Swapping side chains on a minibinder for a LysR-type protein

The target is an HTH lysR-type domain-containing protein from Photobacterium, possibly just one domain of it.

Target sequence: MKLDDLRTLIAIAQQGSFRAAANALDIPPATLSRRLQRLEDTLGSQLVIRDSRNVALTPLGRITTSGVSRY

Starting binder: SRLLELLRRAIRGFVEILRAIGRGGDAERIESRYRSTRRTLRRIIRESSDDDPELAEVARSLLRLFRRGYRRALAARRRR

The two are predicted to dock like this:
């Protein structure tokens, strides 16, 4: 687990969308996705809800229903 | 490092707290776990502030995130 991965999670929570977080961190969206995936793998659980059936599993709840969607 | 391992455990614990809230788990046990997680984050902040200010800053940000997430999860549970 790296501090950059945790900073990625924090940016997603602060910005409310993956695109906005990638912009705020000045990294490509693909890089942001890889860092989040690495953190989830390290923690052994999903941190971001990816569909409605998996609703209760994230401190980032606001990004799962708001519009930047497909991630 | 030892503090980073404590941080990893705190994050994992918080995910389990949110899951427990979503399943309608015991409210007193959930709150006790949340207070323990908060105490761990504060310990990390205190012990890393001089030697690893980047870790301390991340831990502070997580503390704020966890408080917000916890309050939102509890509010959503009550509106059911």
């Amino acid at each position: 687990m790296k501090l950059d991965d945790l900073r990625t999670l924090i940016a997603i929570a602060q910005q409310g969308s993956f695109r906005a977080a990638a912009n705020a961190l000045d990294i490509p969206p693909a890089t942001l996705s890889r860092r989040l995936q690495r953190l989830e793998d390290t923690l052994g659980s999903q941190l971001v809800i990816r569909d409605s059936r998996n609703v209760a599993l994230t401190p980032l709840g606001r990004i799962t229903t708001s519009g930047v969607s497909r991630y | 490092s030892r503090l980073l391992e404590l941080l990893r455990r705190a994050i994992r614990g918080f995910v389990e707290i949110l899951r427990a809230i979503g399943r309608g788990g015991d409210a007193e046990r959930i709150e006790s776990r949340y207070r323990s997680t908060r105490r761990t984050l504060r310990r990390i902040i205190r012990e890393s502030s001089d030697d690893d200010p980047e870790l301390a800053e991340v831990a502070r940000s997580l503390l704020r995130l966890f408080r917000r997430g916890y309050r939102r999860a509890l509010a959503a549970r009550r509106r059911r």

Every structure and outcome here is a computed prediction, with no experiment to confirm it.

Round 1. Which direction does predicted affinity move with the binder swaps F14V and L62V? F14, on helix 1, grazes target P59, while L62, on helix 3, rests against target I10.

Result: Downward, so the starting design remains the running best. The variant has no reliable docked position. Both swaps shrink hydrophobic side chains, which may leave the interface underfilled.

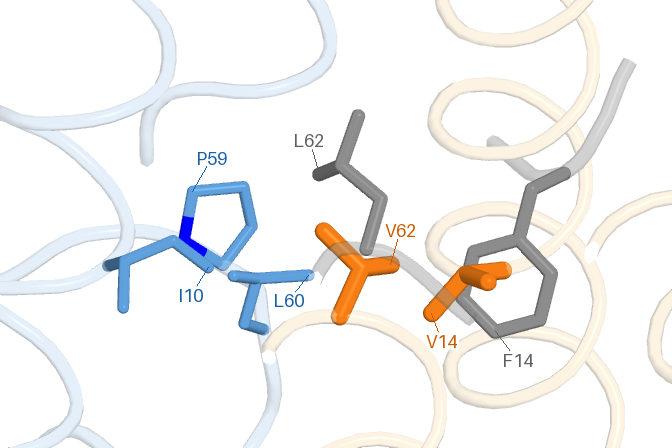
F14V and L62V near target I10, P59 and L60, with old side chains in gray, new ones in orange and target residues in blue. Only one of the repeated predictions is pictured each time, with dashes for its possible hydrogen bonds; some don't hold up in repeat predictions, and the text doesn't count them.

Round 2. Does pairing L62V with R68E make the modelled binder stickier? Along helix 3, L62 touches target I10 and R68 hydrogen-bonds to the backbone of target A13.

Result: No, it is predicted to be less sticky, and its placement is uncertain. Glutamate cannot donate arginine's hydrogen bond, though L62V could also be responsible.

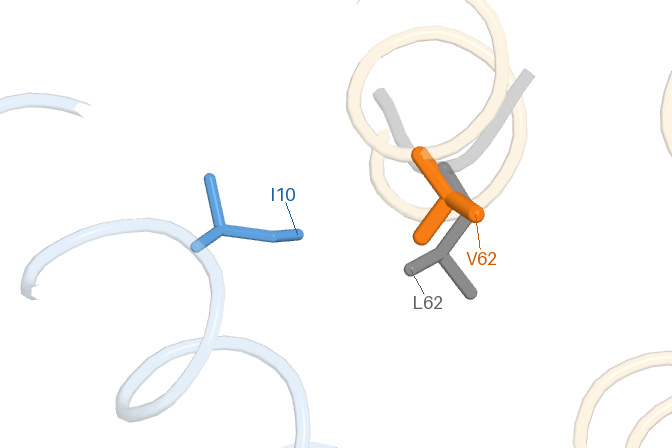
L62V beside target I10.

Round 3. Gain, loss or no change from R8F with L62V? R8, on helix 1, lies against target M1, and L62 against target I10.

Result: A predicted loss, with no trustworthy contacts to inspect. All three losing variants share L62V, which casts suspicion on the shorter valine without isolating its effect.

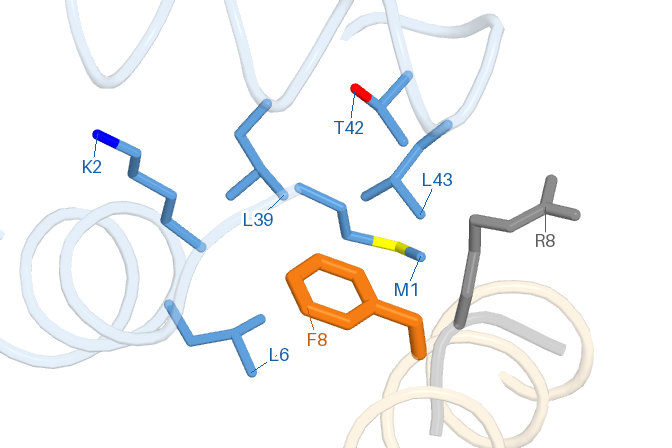
R8F among target residues including M1, T42 and L43.

Round 4. Is the R19I and R68H variant a predicted improvement over the running best? R19, on helix 1, has no steady partner, while R68 bonds to the backbone of target A13.

Result: No, a step backward, without a convincing bound arrangement. Histidine may be too short to reach that backbone, but R19I clouds the comparison.

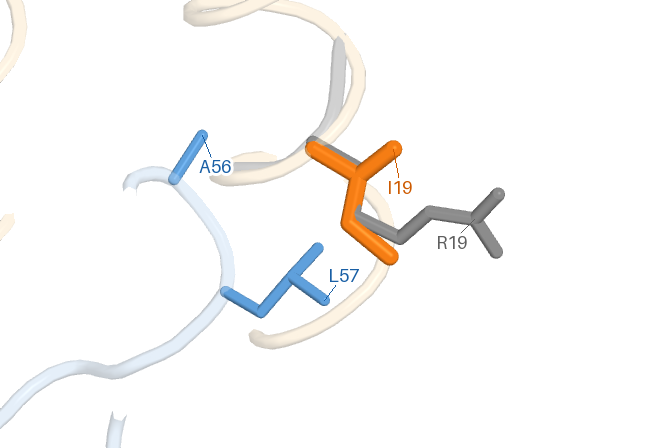
R19I, overlaid on the earlier design's pose, near target A56 and L57.

Round 5. If the running best acquires L7I and G69A, which way is binding expected to move? L7, on helix 1, touches target L6, and G69, on helix 3, makes no lasting contact.

Result: Upward, most likely, and both swaps carry forward. I7 still touches target L6, A69 meets target L60, and binder R8 picks up target T42. Alanine adds a methyl group and favors helices more than glycine does, a plausible benefit, although either swap could be driving the gain.

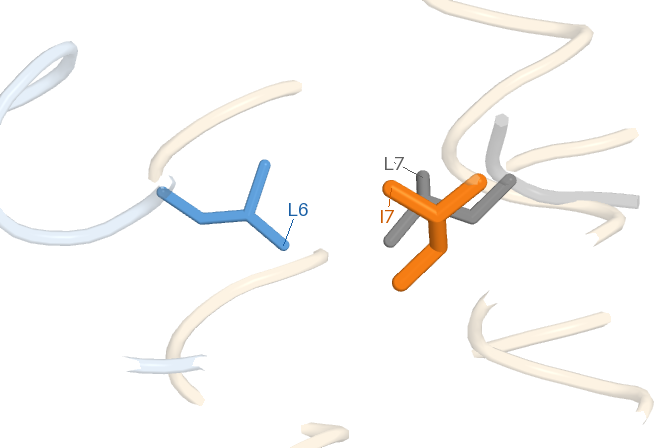
L7I beside target L6.

Round 6. Are L18R and L65N good or bad news for predicted binding? L18, on helix 1, leans on target P59, and L65, on helix 3, on target A13.

Result: Bad news, as predicted binding falls sharply. No dependable complex emerges, perhaps because charged and polar groups are costly to bury against these nonpolar partners.

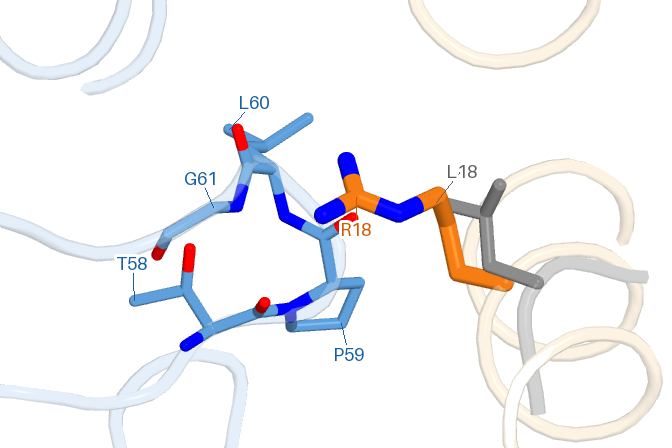
L18R, overlaid on the earlier design's pose, near target T58, P59, L60 and G61.

Round 7. Which direction does computed affinity move with R12Y and L55I? R12, on helix 1, hydrogen-bonds to the backbone of target L43, while L55, on helix 3, just brushes target L3.

Result: Downward. Y12 only skims target L43, I55 has no steady contact, and the binder shifts. Its F14 and L18 now meet target L57 and its V58 meets target I10, but R8 leaves target T42 and L18 leaves target P59. The lost hydrogen bond may have been helping to position helix 1.

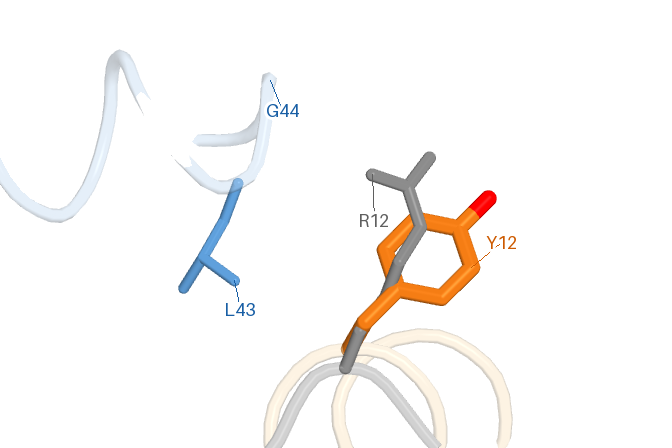
R12Y near target L43 and G44.

Round 8. Do E54F and R72T make the modelled binder stickier? On helix 3, E54 forms a salt bridge with target R7, and R72 hydrogen-bonds to the backbone of target L60.

Result: No, far less sticky in the prediction, with no clear docking position. Phenylalanine has no charge and threonine has little reach, so both polar links probably disappear.

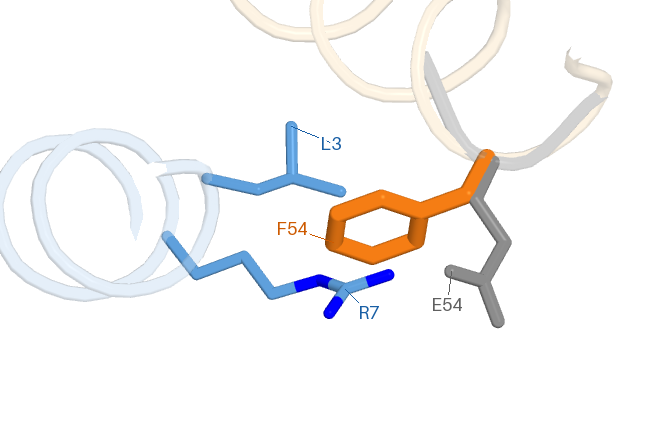
E54F, overlaid on the earlier design's pose, near target L3 and R7.

Round 9. Gain, loss or no change from V15I and L18V? Both helix 1 residues sit against target P59.

Result: A large predicted gain, making this the running best. Both keep touching target P59, and I15 also reaches target L47. Binder R19 gains a hydrogen bond to target S45, and binder V58 meets target I10. Growing one side chain while trimming its neighbor may fit the helix more snugly against the target's loops.

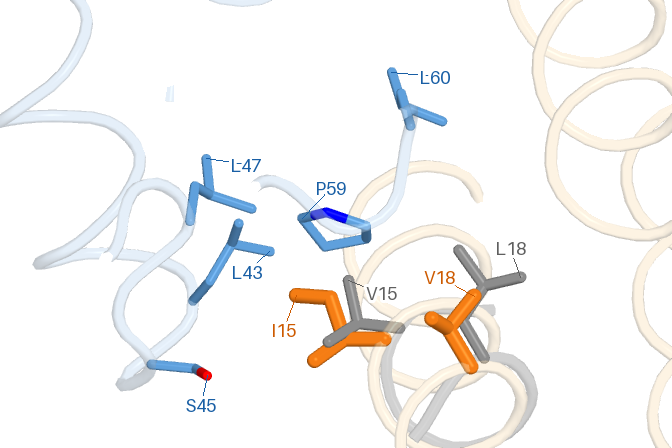
V15I and L18V with target L43, S45, L47, P59 and L60.

Round 10. Is the E54D and S61E variant a predicted improvement? On helix 3, E54 pairs with target R7 and S61 touches target I10.

Result: No, a step backward. D54 keeps the salt bridge, and E61 keeps target I10 while adding a hydrogen bond to target Q14. Binder V58 loses target I10, but the contacts do not clearly explain the decline.

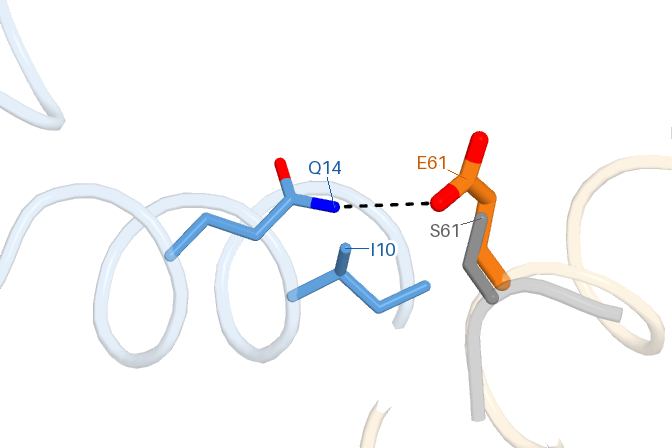
S61E beside target I10 and Q14.

Round 11. If the running best takes on I7V and L65F, where is binding expected to go? I7 touches target M1 and L6, and L65 nestles among target I10, A13 and L60.

Result: Steeply downward, most likely. The binder cannot be placed with confidence. A rigid ring may fit poorly where leucine sat, while valine offers less packing surface at position 7.

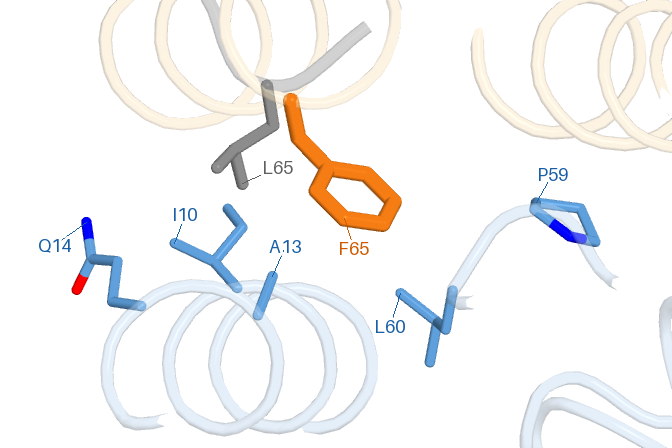
L65F among target I10, A13, Q14, P59 and L60.

Round 12. Are R8V and S61W good or bad news for predicted binding? R8 lies along target M1 and T42, and S61 adjoins target I10.

Result: Bad news, with a large predicted drop and no settled pose. Valine lacks arginine's long reach, and tryptophan may crowd the target's helix.

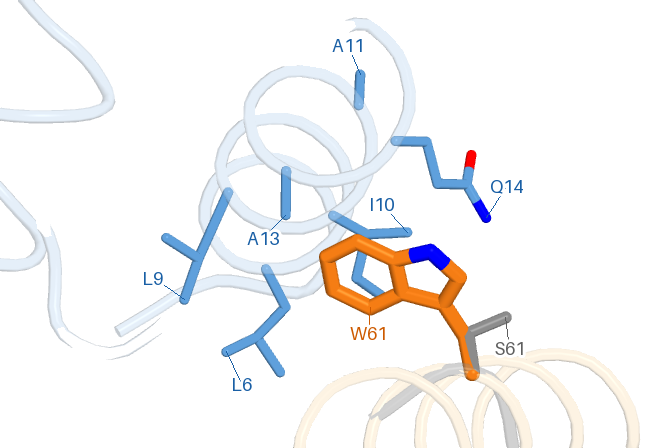
S61W, overlaid on the earlier design's pose, near target residues including I10, A13 and Q14.

Round 13. Which direction does predicted affinity move with I11L and R12Q? On helix 1, I11 presses against target L43, and R12 hydrogen-bonds to that residue's backbone.

Result: Upward, and both swaps are kept. L11 reaches target L9 and L39 as well as L43, and Q12 preserves the backbone bond. Binder L65 adds target Q14, while binder R19 loses its bond to target S45. Leucine's shape may suit this hydrophobic cluster better, though its share of the gain is unknown.

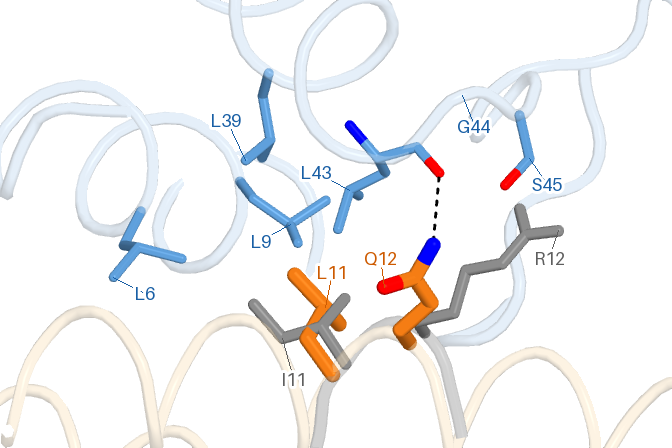
I11L and R12Q with target residues including L9, L39 and L43.

Round 14. Do R8K and S61D make the modelled binder stickier? R8 contacts target M1 and T42, and S61 contacts target I10.

Result: No, it is predicted to be about equally sticky, so the running best stands. Both new residues keep those partners. Binder Q12 adds packing against target L43, and binder L11 loses target L39. Lysine's long chain probably stands in for arginine's, and aspartate may be compact enough to fit.

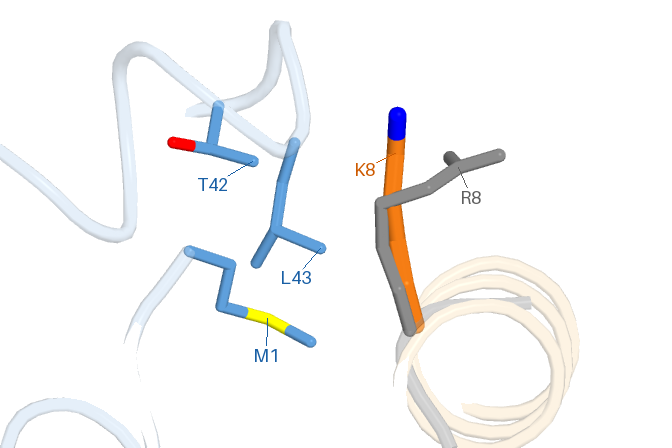
R8K near target M1, T42 and L43.

Round 15. Gain, loss or no change from L11D and E54R? L11 sits among target L9, L39 and L43, and E54 pairs with target R7.

Result: A large predicted loss, leaving no credible complex. Both swaps are suspect, since one would bury a charge among leucines and the other would bring two positive charges together.

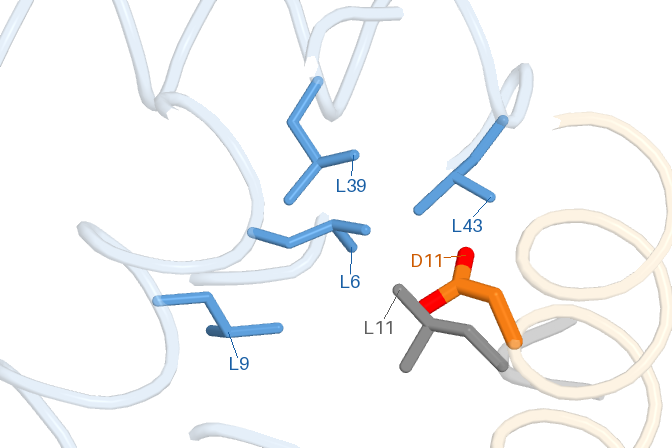
L11D, overlaid on the earlier design's pose, among target L6, L9, L39 and L43.

Round 16. Is the L11W and V58I variant a predicted improvement? L11 occupies the same leucine cluster, while V58, on helix 3, touches target L3, L6 and I10.

Result: No, a long step backward, and the docking is uncertain. Both swaps stay hydrophobic but add bulk, so overcrowding is a reasonable guess.

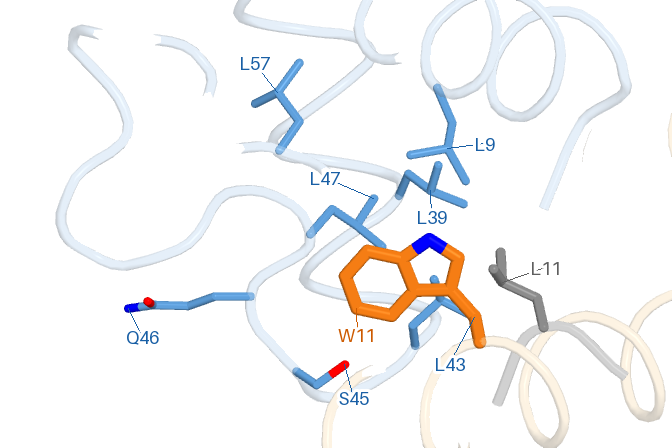
L11W among target residues including L9, L39, L43 and L47.

The overall best is the round 13 design, which carries L7I, I11L, R12Q, V15I, L18V and G69A and is predicted to bind far better than the start.

Final binder: SRLLELIRRALQGFIEIVRAIGRGGDAERIESRYRSTRRTLRRIIRESSDDDPELAEVARSLLRLFRRAYRRALAARRRR

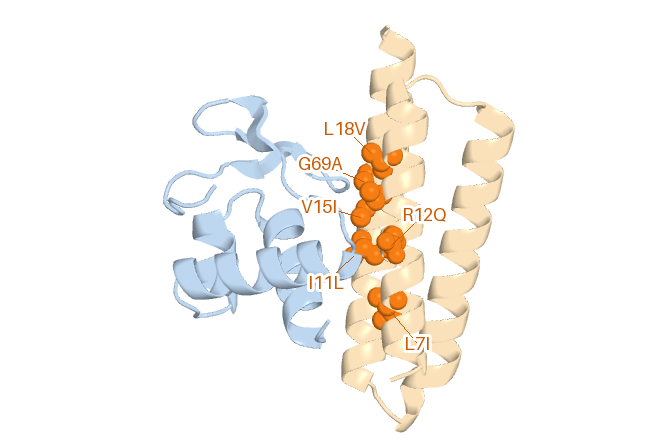
The final complex, with the target in pale blue, the binder in pale orange and side chains that differ from the start as orange spheres.

The predictions favor a closely fitted hydrophobic face across binder helices 1 and 3. On helix 1, that means I7 against target L6, L11 among target L9, L39 and L43, and I15 against target L47 and P59, accompanied by the smaller V18. On helix 3, V58, L62 and L65 gather around target I10. Binder F14, L65, F66 and A69 together cover target L60.

Around that face, the predictions favor an acidic residue at binder position 54 for target R7, and hydrogen-bond donors at 12 and 68 for the backbones of target L43 and A13. A long arginine or lysine suits binder position 8, and a compact residue suits 61. Because the swaps come in pairs, the warnings are inferences: avoid polar or charged groups in the hydrophobic face, large rings at 11, 61 or 65, a shortened L62, and a positive charge opposite target R7.